The target is a CUB domain from the cubilin homolog of Drosophila melanogaster. Its binding site spans several β-strands and the neighbouring loops.

Target sequence: CGQTIIVDETMFDYIQMSRQAARNESCLWVFQAVEPNKRIIFTPTHVKLREDANQQYPTEGDCLNVGVKIYEGTEPQGTPRLKFCRSHPPALISNGQALTVSVPLQLVEEFQGHYMTM

Starting minibinder, 91 residues: NHIVIPDVKNPTPRQVTAVIRKANRAIRRYQNDPRPTVRPTARAVAIRRDRLIRYRRQLRETSGRERRIARRKARQTRRMVFFIIGVIKAQ

Backbone model:
């Protein structure tokens, strides 16, 4: 689940995670701008936790480190630029040419966001 | 839910003009903002504003297939302007 999306200047679209059973893995969305001097804008618009995750993690702080993570670049490694689990944050603009969004299937039931280059 | 992206499938020249005015206000407000993400984002609005001016001319001056293409481009570019302005406001 997830995919790599090569984003040109004409694209303005969204991703939507398909509903699926909980499991111990993450869906990965990699957004890579076609041009090297362009940046990615990503805005999460919807996140819904599974019911057992809601009960296990009653507050944002409880699930922050096990929730959705957004990384600079094409790999889900290092210190994430953004972490959240219950409420979607404001937009994120990459420093370079790419962003990677990691959505943990064990916690997250529904996820949506928009992307474009700038 | 901080960013609203209004959509009009077949924007008229008048509706495109409204978005050009919105873009111009955002550019004036943010083009000299010292924050490092805001000024480049205001420039991104300006690029799309210039495209909307061209697409509005095409909506007025063409017909058939050429006008349908201009409508599609105007719709997409309009959506981008609302999104980018929303991003600026969220900074």
């Amino acid at each position: 689940c997830g995919q790599t999306i090569i984003v040109d200047e004409t694209m303005f679209d969204y991703i939507q995670m398909s509903r699926q059973a909980a499991r111990n893995e993450s869906c990965l969305w990699v957004f890579q701008a076609v041009e090297p001097n362009k940046r990615i804008i990503f805005t999460p618009t919807h996140v819904k936790l599974r019911e057992d995750a809601n009960q296990q993690y009653p507050t944002e702080g409880d699930c922050l480190n096990v929730g959705v993570k957004i990384y600079e670049g094409t790999e889900p490694q290092g210190t994430p630029r953004l972490k959240f689990c219950r409420s979607h944050p404001p937009a994120l603009i990459s420093n370079g040419q790419a962003l990677t969004v990691s959505v943990p299937l064990q916690l997250v039931e529904e996820f949506q966001g928009h992307y474009m280059t700038m | 839910n901080h960013i609203v992206i209004p959509d009009v499938k077949n924007p008229t020249p008048r509706q495109v003009t409204a978005v050009i005015r919105k873009a111009n206000r955002a550019i004036r407000r943010y083009q000299n903002d010292p924050r490092p993400t805001v000024r480049p984002t205001a420039r991104a609005v300006a690029i799309r504003r210039d495209r909307l001016i061209r697409y509005r001319r095409q909506l007025r001056e063409t017909s058939g297939r050429e006008r349908r293409i201009a409508r599609r481009k105007a719709r997409q570019t309009r959506r981008m302007v609302f999104f980018i302005i929303g991003v600026i406001k969220a900074q």

All structures and binding effects here are computed, not measured, and may be mistaken. Each design makes one replacement in the parent sequence, meaning the best binder so far.

## Design 1: Arg48→Tyr

Is it true that Arg48→Tyr, in helix 2, would leave binding unaffected?

Prediction: No, binding would drop sharply. Arg48 hydrogen-bonds to the backbone of target Thr117, and with tyrosine the binder cannot be placed reliably. A rigid ring probably cannot reproduce the reach and bonding geometry of arginine. The parent sequence keeps Arg48.

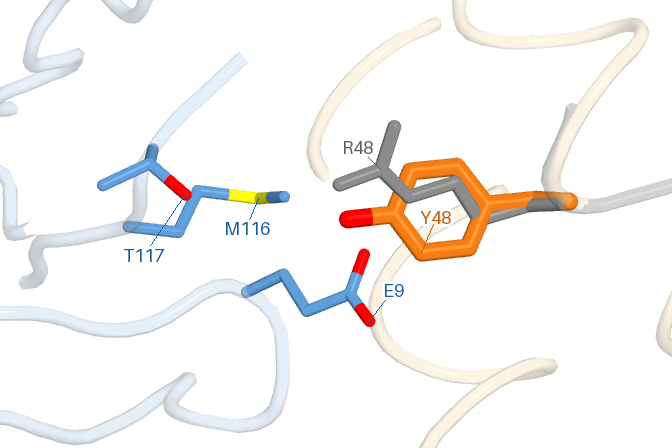
Arg48→Tyr, overlaid on the parent's pose, with the old side chain gray, the new one orange, and target Glu9, Met116 and Thr117 blue. These views use one predicted model apiece and draw its polar contacts as dashes; the discussion ignores those that don't recur across predictions.

## Design 2: Asn1→Glu

How would you describe the impact of Asn1→Glu on binding?

Prediction: Negligible, most likely. At the tip of the binder's opening loop, either residue only grazes target His88, which may be why the added charge matters so little. Binder Ala90 gains contact with target Pro90, without evident benefit. Asn1 stays.

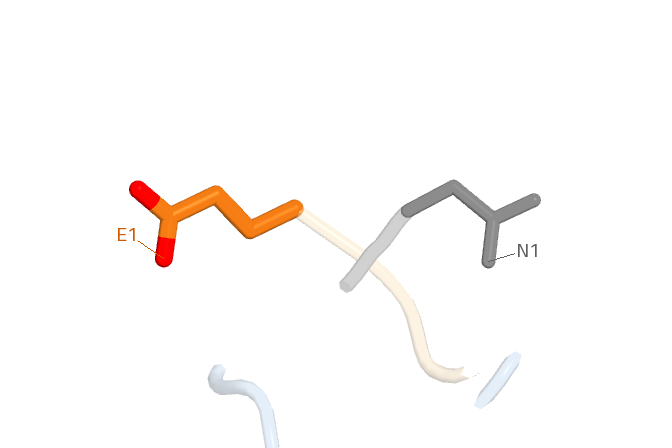
Asn1→Glu, with the parent overlaid on the new pose and no target residue near enough to draw.

## Design 3: Met80→Tyr

Is the Met80→Tyr variant expected to bind the target more strongly?

Prediction: No, it appears to bind far more weakly. From helix 3, Met80 nestles among target Thr10, Phe12 and Met116, whereas the variant yields no trustworthy complex. Flexible methionine presumably fits a space that a broad aromatic ring cannot, and it is retained.

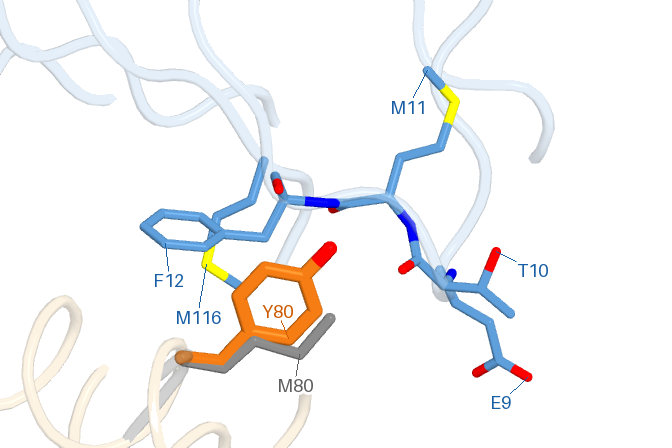
Met80→Tyr, overlaid on the parent's pose, near target Thr10, Met11, Phe12 and Met116.

## Design 4: Arg51→Lys

After Arg51→Lys, does the binder attach better than before?

Prediction: No, about as before. Both side chains reach from helix 2 to form a salt bridge with target Glu9, suggesting that either positive group serves. Contact between binder Ala90 and target Pro90 appears again, but the parent sequence is unchanged.

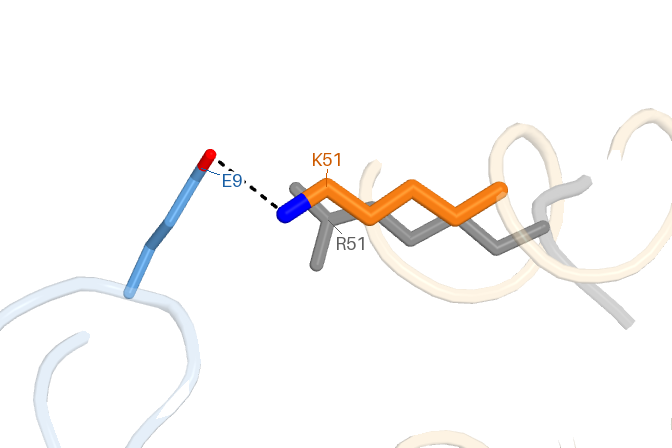
Arg51→Lys beside target Glu9.

## Design 5: Ile84→Asp

Does Ile84→Asp strengthen the binder's hold on the target?

Prediction: No, binding gets much weaker. Ile84, in helix 3, rests against target Met116, and aspartate leaves no dependable bound arrangement. The likely cost is losing hydrophobic contact while pressing a charge against a nonpolar surface. Ile84 remains.

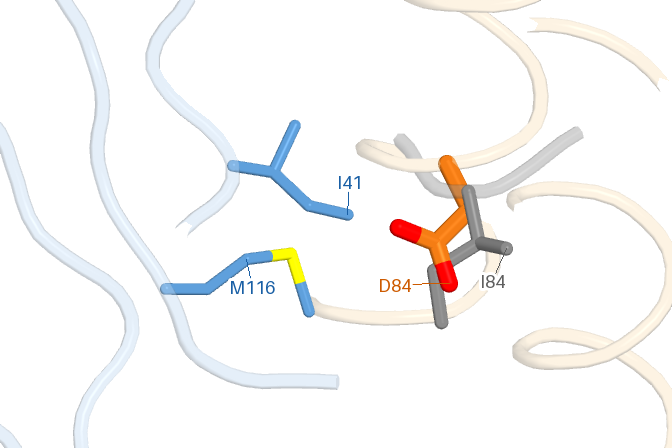
Ile84→Asp with target Ile41 and Met116.

## Design 6: Pro40→Glu

Would the Pro40→Glu variant be a stronger or a weaker candidate for binding?

Prediction: Stronger, it seems. Pro40, in helix 2, only brushes target Met118. Glutamate lies against both Met118 and Arg39 of the target and forms a salt bridge with the arginine. That pairing plausibly explains the gain, though removing proline may also steady the helix. Glu40 enters the parent sequence.

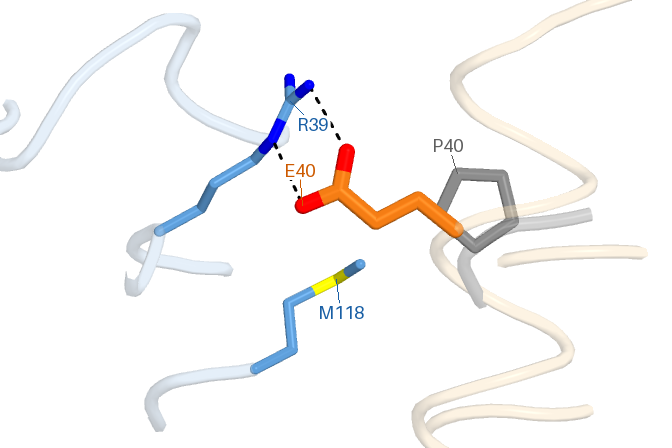
Pro40→Glu with target Arg39 and Met118.

## Design 7: Arg79→Lys

Is it true that Arg79→Lys would leave binding unaffected?

Prediction: Yes, essentially unaffected. Either residue leans from helix 3 onto target Phe12, so one long, positive side chain seems to stand in for the other. Binder Gln76 loses its hydrogen bond to the backbone of target Thr10 at no apparent cost. The parent sequence keeps Arg79.

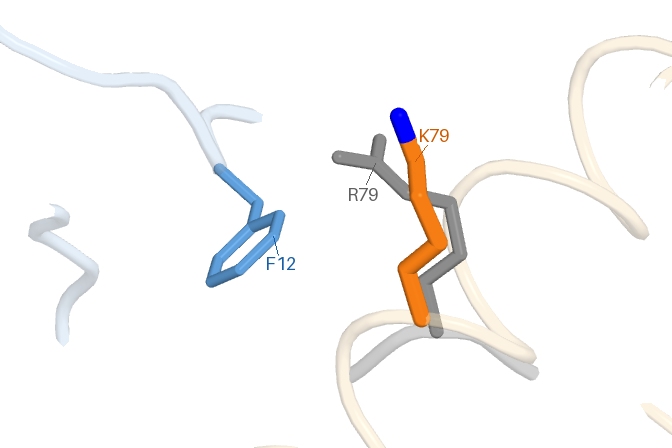
Arg79→Lys beside target Phe12.

## Design 8: Phe83→Asp

How would you describe the impact of Phe83→Asp on binding?

Prediction: Negative, most likely. Phe83, in helix 3, spans target Phe12, Ile41, Thr43 and Met116. Aspartate keeps the packing only with Thr43, while hydrogen-bonding to it and to target His114. The binder shifts: its Ile5 leaves target Phe12, and its Gln76 and Met80 lose contacts with target Thr10. The new polar bonds apparently cannot repay the lost packing, so Phe83 stays.

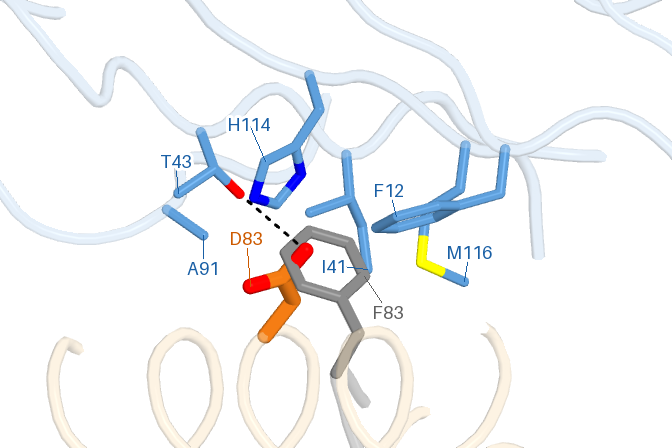
Phe83→Asp among target Phe12, Ile41, Thr43, His114 and Met116.

## Design 9: Ile84→Trp

Is the Ile84→Trp variant expected to bind more strongly?

Prediction: No, it appears to bind much more weakly. Isoleucine sits against target Met116, but tryptophan gives no credible docking. Since aspartate also fares badly, this position seems to need modest size as well as nonpolar character. Ile84 is kept.

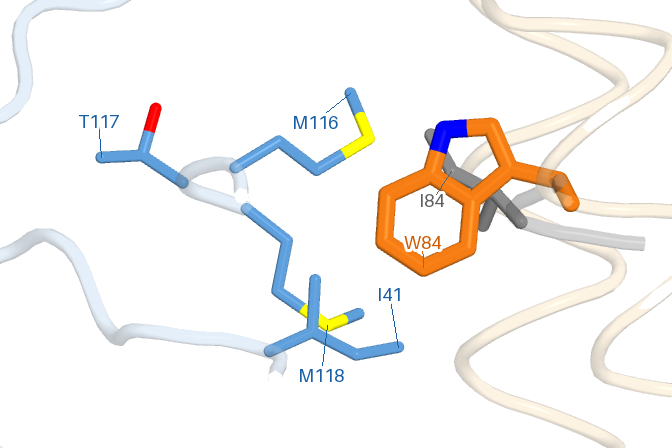
Ile84→Trp with target Ile41, Met116, Thr117 and Met118.

## Design 10: Thr41→Asn

After Thr41→Asn, does the binder attach better than before?

Prediction: No, it attaches far less well. Thr41, in helix 2, only skims target Ile93 and Met118 in this parent, yet asparagine leaves the binder's placement uncertain. Such light contacts do not explain so large a loss. Threonine's compact, branched shape may matter, and it stays.

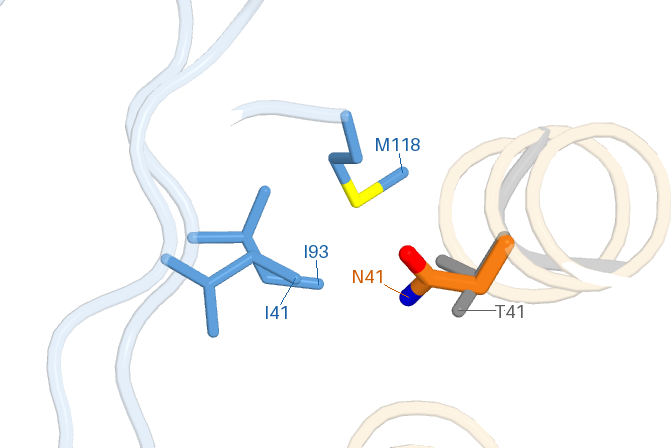
Thr41→Asn, overlaid on the parent's pose, near target Ile41, Ile93 and Met118.

## Design 11: Thr37→Ile

Does Thr37→Ile strengthen the binder's hold on the target?

Prediction: Yes, it strengthens binding greatly. Thr37, in helix 2, scarcely reaches target Ile93, while isoleucine settles against both Ile93 and Arg39 of the target. A larger, nonpolar side chain probably covers that isoleucine and the arginine's hydrocarbon stem better. Ile37 joins Glu40 in the parent sequence.

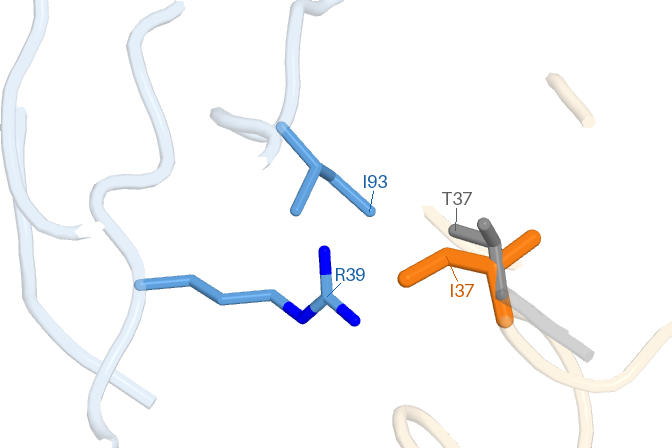
Thr37→Ile with target Arg39 and Ile93.

## Design 12: Arg79→Ser

Would the Arg79→Ser variant be a stronger or a weaker candidate?

Prediction: Weaker, it seems. Serine still contacts target Phe12, as arginine does, although binder Ala90 parts from target Pro90. Given that lysine is tolerated, length or positive charge may be what serine lacks, but the contacts do not settle this. Arg79 remains.

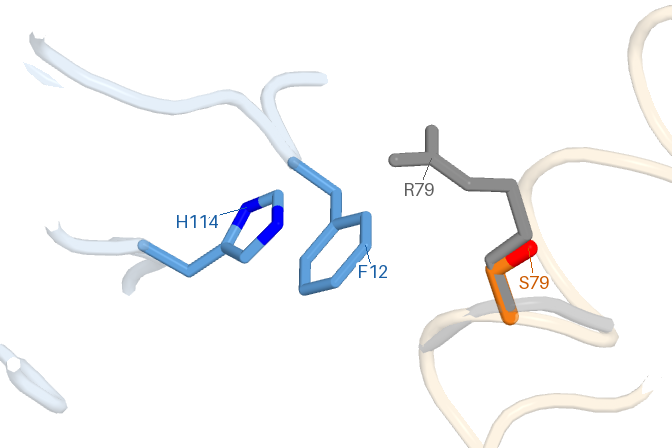
Arg79→Ser with target Phe12 and His114.

## Design 13: Thr41→Leu

Is it true that Thr41→Leu would leave binding unaffected?

Prediction: No, binding would drop. Thr41 now rests on target Met118, and leucine extends this contact to target Ile93. Elsewhere, binder Met80 gains target Met11, but binder Val87 loses target Ile41. Together with the asparagine result, this suggests that larger side chains here disturb the surrounding fit. Thr41 is retained.

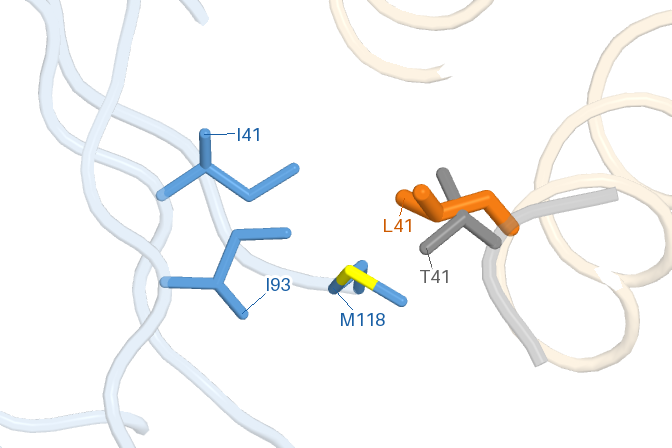
Thr41→Leu with target Ile41, Ile93 and Met118.

## Design 14: Ala90→Gln

How would you describe the impact of Ala90→Gln on binding?

Prediction: Positive, most likely. At the end of helix 3, glutamine preserves alanine's contact with target Pro90 and adds a hydrogen bond to the backbone of target Ala91, a plausible benefit of its reach and polar tip. Binder His2 also meets target His88, and binder Arg79 hydrogen-bonds to the backbone of target Phe12. Gln90 is carried forward.

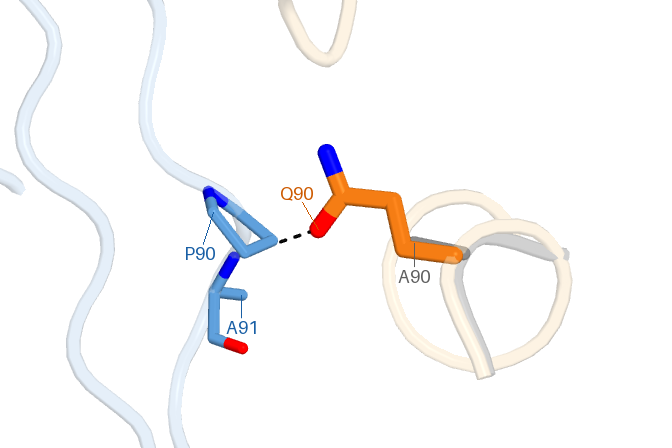
Ala90→Gln with target Pro90 and Ala91.

## Design 15: Phe83→Leu

Is the Phe83→Leu variant expected to bind more strongly?

Prediction: No, it appears to bind more weakly. Leucine keeps the ring's contacts with target Phe12, Thr43 and Met116 but misses target Ile41. Binder Val87 loses target Ile41 and Ala91, and binder Arg79 loses its hydrogen bond to target Phe12. Though nonpolar, leucine seems too small for this patch. Phe83 stays.

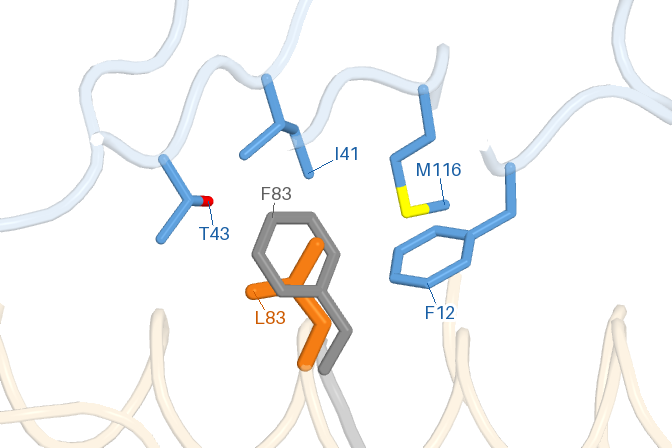
Phe83→Leu among target Phe12, Ile41, Thr43 and Met116.

## Design 16: Gln91→Leu

After Gln91→Leu, does the binder attach better than before?

Prediction: No, about as before. Gln91 lightly touches target Ala91 and Ile93, and leucine makes fuller contact with the latter. As the chain's terminal residue, it may be too mobile to profit. The replacement is not kept.

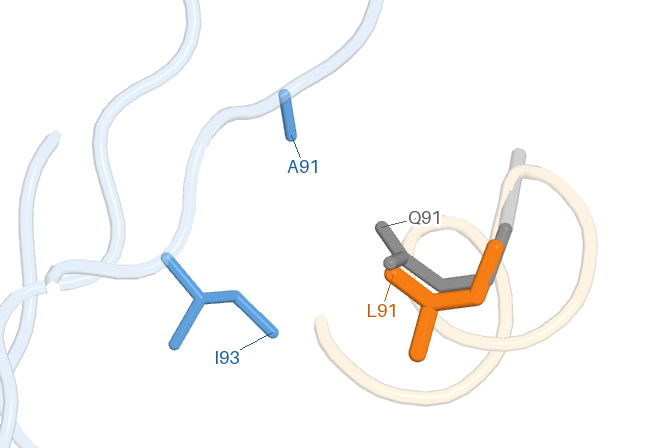
Gln91→Leu with target Ala91 and Ile93.

## What the predictions favor

The best design overall is Design 14, which carries Thr37→Ile, Pro40→Glu and Ala90→Gln. It is predicted to bind far better than the start, with a confidently modelled interface.

Final sequence: NHIVIPDVKNPTPRQVTAVIRKANRAIRRYQNDPRPIVRETARAVAIRRDRLIRYRRQLRETSGRERRIARRKARQTRRMVFFIIGVIKQQ

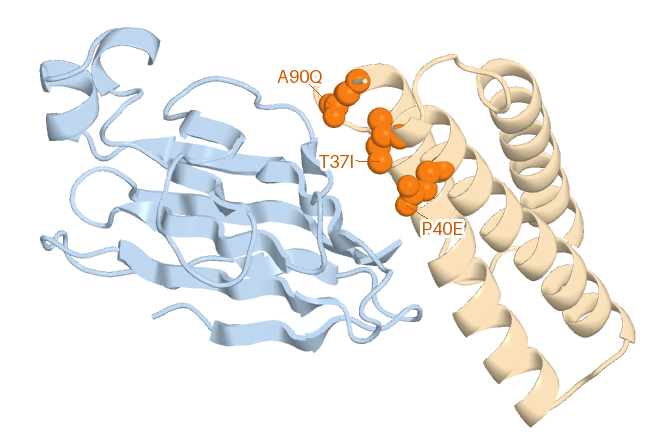
The final complex, with the target pale blue, the binder pale orange, and side chains differing from the start as orange spheres.

The predictions favor a closely fitted nonpolar face on binder helix 3: flexible Met80, aromatic Phe83 and medium-sized Ile84, together covering target Phe12, Ile41 and Met116. Binder Val87, never varied, extends this face. On helix 2, they favor hydrophobic Ile37 against target Ile93 and compact Thr41 beside target Met118.

Around this core, they favor an acid at binder position 40 for target Arg39, and the long hydrogen-bonding side chains of Arg48 and Gln90 for the target's backbone. Arginine or lysine serves at binder positions 51 and 79, while the replacements tried at the chain ends make little difference.

In the binder, the predictions argue against tyrosine at 48 or 80, tryptophan at 84, aspartate at 83 or 84, leucine at 83, serine at 79, and asparagine or leucine at 41. An added contact is expected to help only when the surrounding fit survives.